Side-chain edits in a nanobody against a cyclic nucleotide-binding domain-containing protein

The target is a cyclic nucleotide-binding domain-containing protein from Pseudonocardiales, and the sequence used may be one domain of it.

Target sequence: MSSPPAPGLYCVFRRREVVIPAGDQLPYVDEDWADALVVVASGEVDLCCSRGGSRRFGPGSLLFFVGLGLVALRNPGLGPTVLVAHSRS

Starting nanobody (VHH): EVQLQESGGGLVQAGGSLRLSCAASGRTFIIDYMGWFRQAPGKEREFVAEINWSTGITYYADSVKGRFTISRDNAKNTVYLQMNSLKPEDTAVYYCAAVSRFDPKLKYWGQGTQVTVSS

Predicted complex (target, then binder):
Amino acid sequence: MSSPPAPGLYCVFRRREVVIPAGDQLPYVDEDWADALVVVASGEVDLCCSRGGSRRFGPGSLLFFVGLGLVALRNPGLGPTVLVAHSRS
Amino acid sequence: EVQLQESGGGLVQAGGSLRLSCAASGRTFIIDYMGWFRQAPGKEREFVAEINWSTGITYYADSVKGRFTISRDNAKNTVYLQMNSLKPEDTAVYYCAAVSRFDPKLKYWGQGTQVTVSS
């Protein structure tokens, strides 16, 4: 199915859901999250830093990941963690 | 090293309510989350609800949202599942679970308690 060309003069927003299953983690790279405003939609997530520390965020948290030195996003809970990323591209 | 004991299961008519309890004992200081799963005959065990042990933040499966409430009493090392507006499809063995703060893949399970909802 073809789409019309993306207009350069209009707001173009991308929304994606990222699900981290219970007990799992995602390796982190800045490229996957560039210009993303991230909402913790359900569950909790640990932002794991390269120096070994981590910080936990719960539902409703509004986060920017780039530049924090993250190496992983970890789900500490029993249910799934859902992150919703909003970006221009 | 953590032991979980469920109670409160039983038979209830559709539309009714039931409250499950799960008492934790042993090395309870390692618990990060507690929660509930259920398993109906011939189906896989499914997540129902969880609560963060220290903060009280909760999360629910879509199928029970608005009908079930998880809560905790930290002084008693106990979590509760209040189940309202019960439906026959809620019939299952309900399992209490806890996860270690040191390893999120390390889970502890109770023996299960049967909940049967008759129409």

Numbering runs sequentially along each chain, without an antibody scheme. The site was mostly loops, including target residues A22 to D24, G43, E44, P59 and N75 to P80, with Q25, R56 and R74 on strands. At the start, binder Y33, F37, F47, E50, A97, V99 and K107 surrounded target L78. Binder Y33 and N52 hydrogen-bonded to target E44, while binder D32 and K105 formed salt bridges with target R56 and D24, respectively.

Nothing here was measured; every structure and outcome is a computed prediction. All edits were to the binder, and each trial was compared with the parent, the best design up to that point.

1. The T55D variant was predicted to bind more weakly than the parent. T55, in CDR2, had no lasting contact with the target, yet with aspartate the complex could not be modelled reliably. The new negative charge may have been repelled by nearby target E44. The edit was dropped.

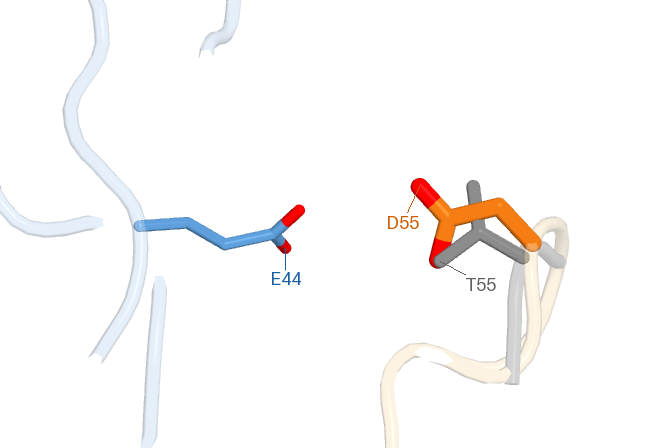
T55D near target E44, with the old side chain gray, the new one orange and the target blue. The close-ups each come from a single predicted structure, whose polar contacts are dashed; only those that persist from model to model count as bonds in the text.

2. With I57S/D103N, the binder was expected to bind far worse. I57 in CDR2 had rested against target P59, whereas D103 in CDR3 had no persistent partner. No dependable binding mode emerged. Lost nonpolar contact or a disturbed CDR3 could have been responsible, but the edits were not separated, and neither was kept.

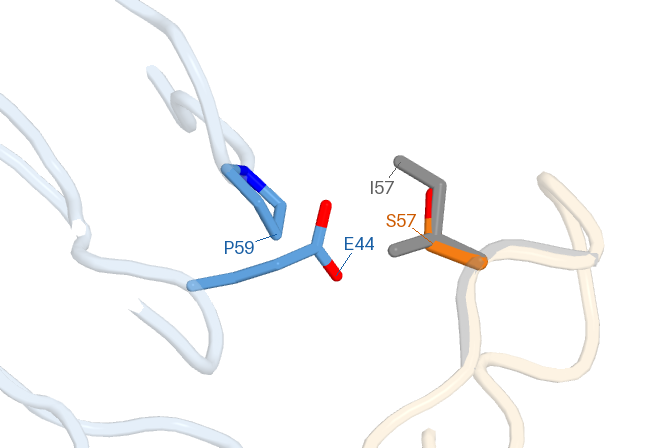
I57S beside target E44 and P59, with the variant overlaid on the parent's pose.

3. P104L reduced predicted target engagement. The CDR3 proline had lain against target G23, R74 and P76, and the leucine variant's placement was uncertain. A flexible, branched chain may have fitted this surface less well than a compact ring. Proline stayed.

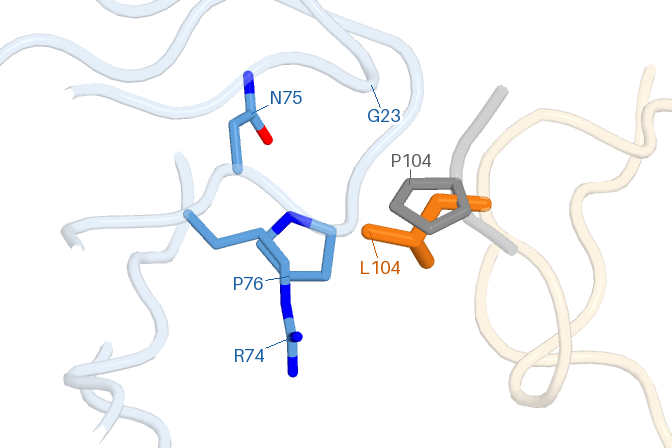
P104L with target G23, R74, N75 and P76.

4. The I57V variant showed essentially unchanged binding in the model. The shorter side chain lost target P59 and only grazed target E44, suggesting that the isoleucine contact had contributed little. The parent was retained.

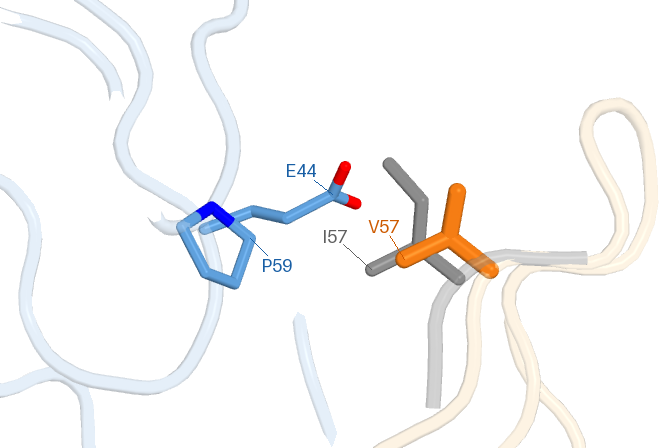
I57V with target E44 and P59.

5. The I57R/P104Y variant was predicted to bind more strongly and became the parent. R57 formed a salt bridge with target E44. Y104 kept target G23 and R74, exchanged P76 for D24, and hydrogen-bonded to Q25. Elsewhere, binder Y33 settled against target E44, and binder K105 lost its salt bridge. Both the charge pairing and the broader ring were plausible benefits, so neither edit could take the credit alone.

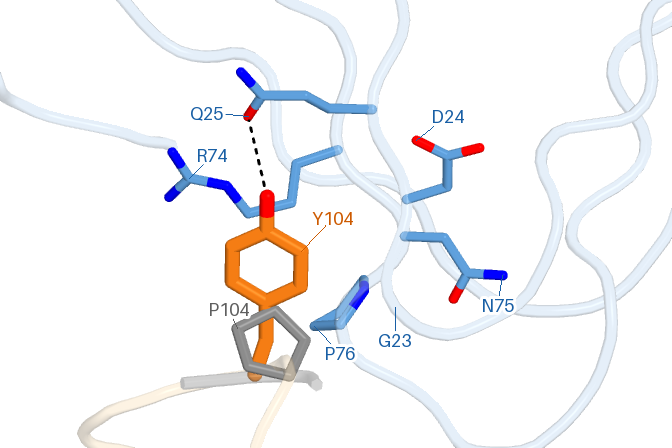
P104Y among target G23, D24, Q25, R74 and P76.

6. With Y33I/T55A, the binder was expected to bind worse. Y33 in CDR1 had spanned target E44, P76, G77 and L78 and hydrogen-bonded to E44; isoleucine reached only P76 and L78. A55 gave up a marginal contact with E44, and binder N52 lost its hydrogen bond to that residue. Thinner coverage of E44 was a likely cost, though the edits' shares were unresolved. Both were dropped.

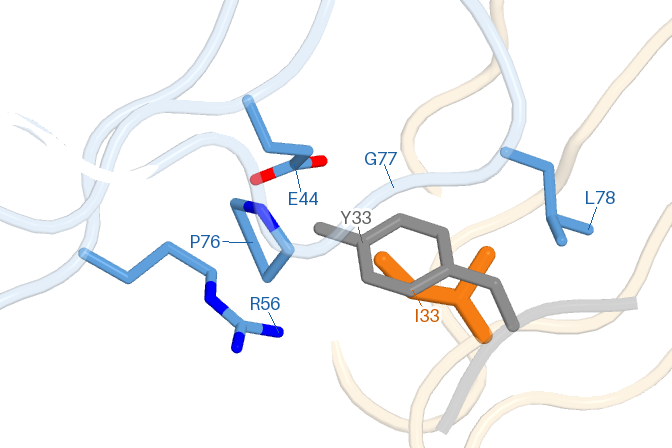
Y33I with target E44, R56 and P76 to L78.

7. N52D sharply reduced predicted engagement and was discarded. The CDR2 asparagine had lain against target E44 and hydrogen-bonded to it, and the variant had no trustworthy docking position. Aspartate is similar in size but cannot donate that bond, and it presumably set one negative charge against another.

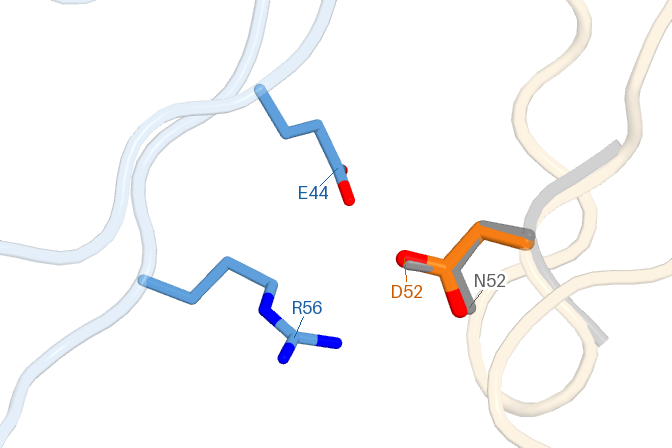
N52D near target E44 and R56.

8. The M34E variant showed far poorer computed binding and was not kept. M34 in CDR1 had only brushed target L78, and the glutamate variant gave no reliable complex. So small a contact did not explain the loss. This position usually faces a nanobody's core, where a charge could unsettle the fold.

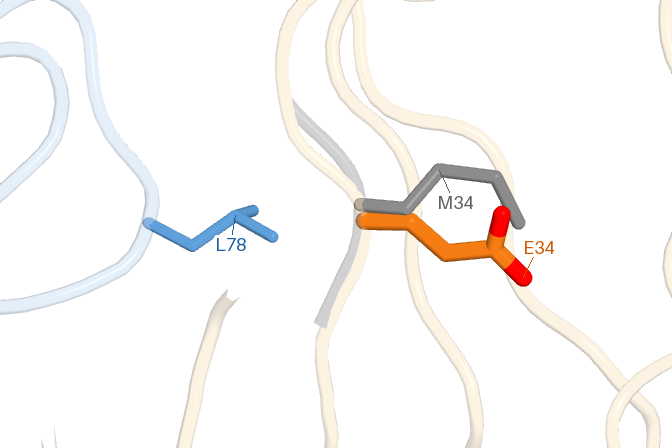
M34E and target L78.

9. The K107F variant was predicted to bind more strongly and was carried forward. The CDR3 lysine had touched only target L78, while phenylalanine also covered A22 and G23. Binder V99 gained target G77, binder Y104 lay against target Q25, and binder K105 hydrogen-bonded to the backbone of target G23. An uncharged ring probably suited these nonpolar residues and the exposed backbone better than lysine had.

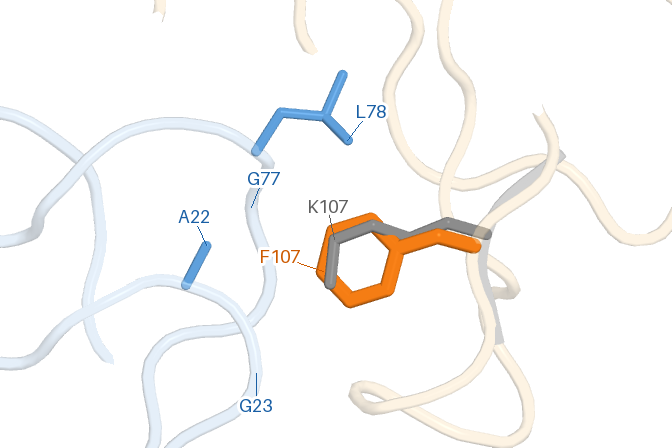
K107F with target A22, G23, G77 and L78.

10. With Y33I/R57F, the binder was expected to bind far worse. I33 held target P76, G77 and L78 but lost E44. F57 touched target G58 in place of arginine's E44 salt bridge and P59 contact, and binder F107 slipped off target L78. Both edits withdrew a partner from E44, so the loss could not be assigned to either. The parent stood.

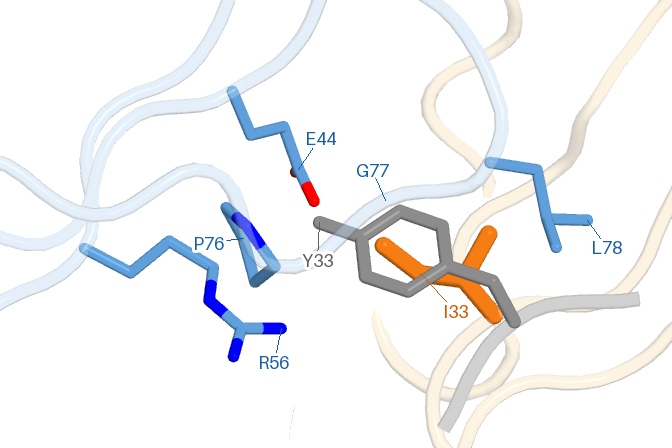
Y33I, from Y33I/R57F, with target E44, R56 and P76 to L78.

11. Y33L greatly reduced predicted engagement and was dropped. Tyrosine had bridged target E44 and the P76 to L78 loop, whereas the leucine variant could not be placed with confidence. Hydrophobicity alone was evidently insufficient here, although this edit removed the ring and the hydroxyl together.

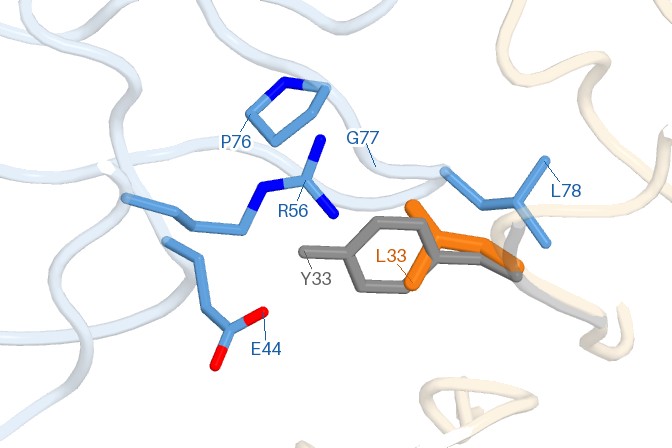
Y33L overlaid on the parent's pose, with target E44, R56 and P76 to L78.

12. The Y104H variant showed about the same modelled binding. Tyrosine had covered target G23, D24, Q25 and R74, and histidine kept only R74. A flat ring against that arginine may have been enough. Tyrosine was retained.

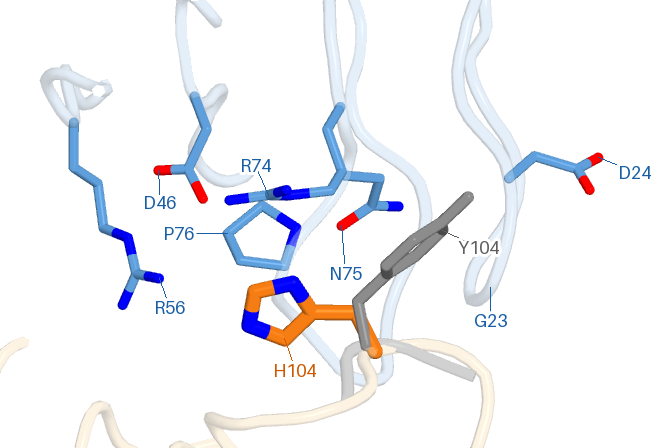
Y104H with target G23, D24, R74 and P76.

13. The A98I variant was predicted to bind far more weakly. The CDR3 alanine had scarcely reached target L78, and isoleucine left no well-defined complex. Its bulk may have crowded the base of CDR3 and shifted neighbouring binder A97 and V99, which both met L78. Alanine stayed.

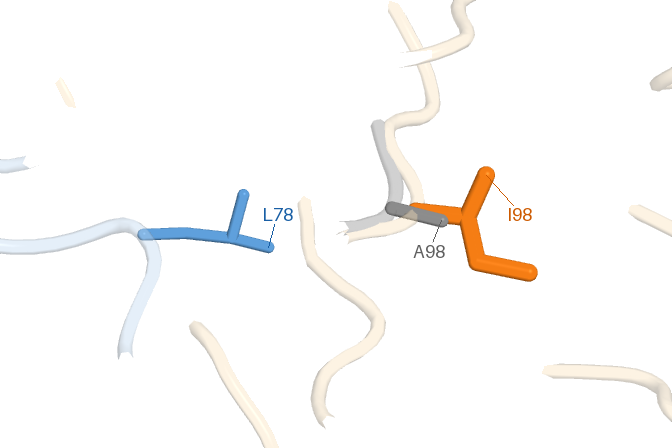
A98I overlaid on the parent's pose, with target L78.

14. With Y33F, the binder was expected to bind far better, and this became the parent. Phenylalanine kept the contacts with target E44, P76, G77 and L78, losing only the hydrogen bond to E44. Set beside Y33L, this pointed to the ring as the useful part. The contacts did not explain so large a gain, but the hydroxyl may have been cramped or costly to bury.

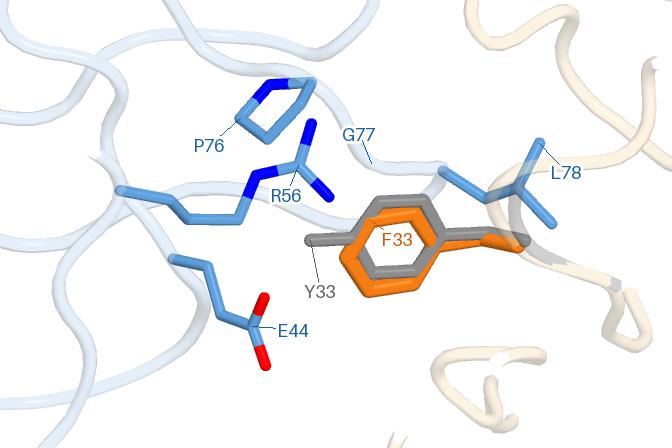
Y33F with target E44, R56 and P76 to L78.

15. Y59S left predicted engagement comparable to the parent's. By then the CDR2 tyrosine lay against target G43, E44 and P59 and hydrogen-bonded to E44. Serine bonded to the G43 backbone instead, while binder R57 regained an E44 salt bridge that the parent lacked and touched target G58. These changes may have offset one another. Y59 was kept.

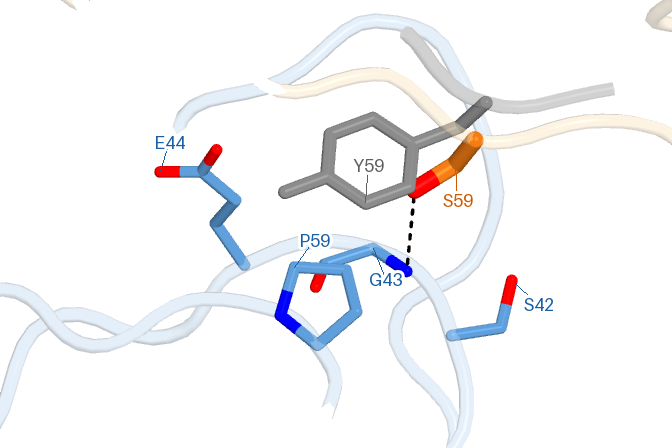
Y59S with target S42, G43, E44 and P59.

16. The Y104F variant showed essentially unchanged computed binding. Phenylalanine covered target G23, D24, Q25 and R74 just as tyrosine had, so the hydroxyl appeared dispensable. The parent was retained.

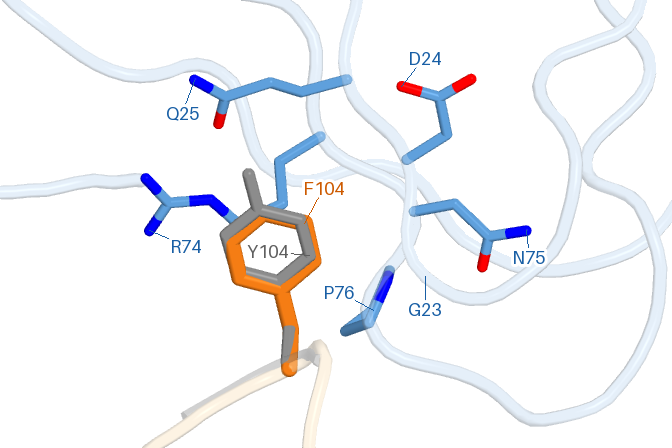
Y104F with target G23, D24, Q25 and R74.

17. The Y104L variant was predicted to bind far more weakly and was discarded. Leucine lost target G23, D24 and Q25 and kept only R74. Histidine had done the same without penalty in an earlier parent, so lost contacts alone did not explain the result. A flat aromatic face probably suited the arginine better than a branched chain.

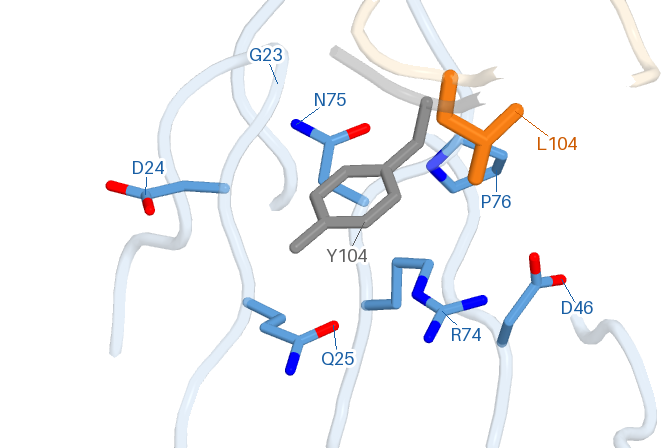
Y104L with target G23, D24, Q25 and R74.

18. With F33A, the binder was expected to bind far worse. Alanine removed the ring that had spanned target E44 and P76 to L78, and no convincing complex remained. A methyl group presumably left that space unfilled. F33 was kept.

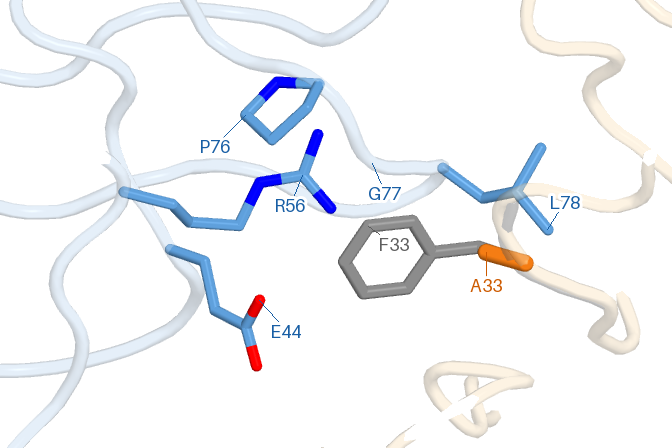
F33A overlaid on the parent's pose, with target E44, R56 and P76 to L78.

The best design overall came from trial 14 and carried Y33F/I57R/P104Y/K107F. It was predicted to bind far better than the starting nanobody, with a confidently modelled interface.

Final sequence: EVQLQESGGGLVQAGGSLRLSCAASGRTFIIDFMGWFRQAPGKEREFVAEINWSTGRTYYADSVKGRFTISRDNAKNTVYLQMNSLKPEDTAVYYCAAVSRFDYKLFYWGQGTQVTVSS

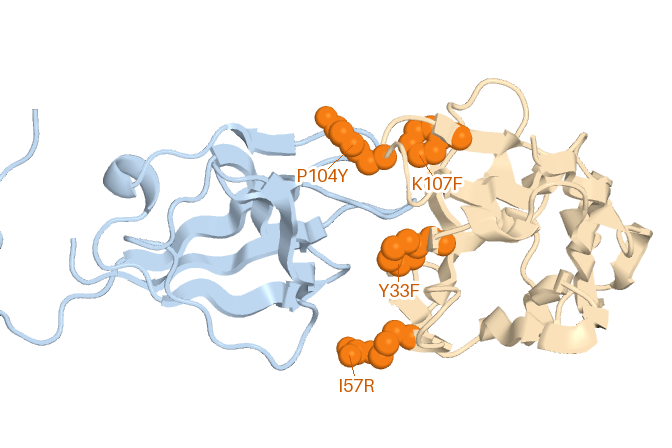
The final complex, with the target pale blue, the binder pale orange and the side chains changed from the start as orange spheres.

The predictions favored a largely nonpolar enclosure for target L78, formed by binder F33, F37, F47, A97, V99 and F107. Phenylalanine was preferred over tyrosine, leucine and alanine at binder position 33, and over lysine at 107. Position 104 favored an aromatic ring against target R74, with tyrosine, phenylalanine and histidine about equal.

Around target E44, the predictions favored a neutral hydrogen-bond donor at binder position 52. Positions 57 and 59 were more permissive: valine could replace I57, serine could replace Y59, and the R57 salt bridge was absent from the final model. Binder E50 hydrogen-bonded to the backbone of target L78 and G79, and binder D32 paired with target R56; like F37, F47, A97 and V99, they were never varied. The changes to avoid, on these predictions, were acidic side chains at binder positions 34, 52 and 55, added bulk at 98, and aliphatic chains in place of the rings at 33 and 104.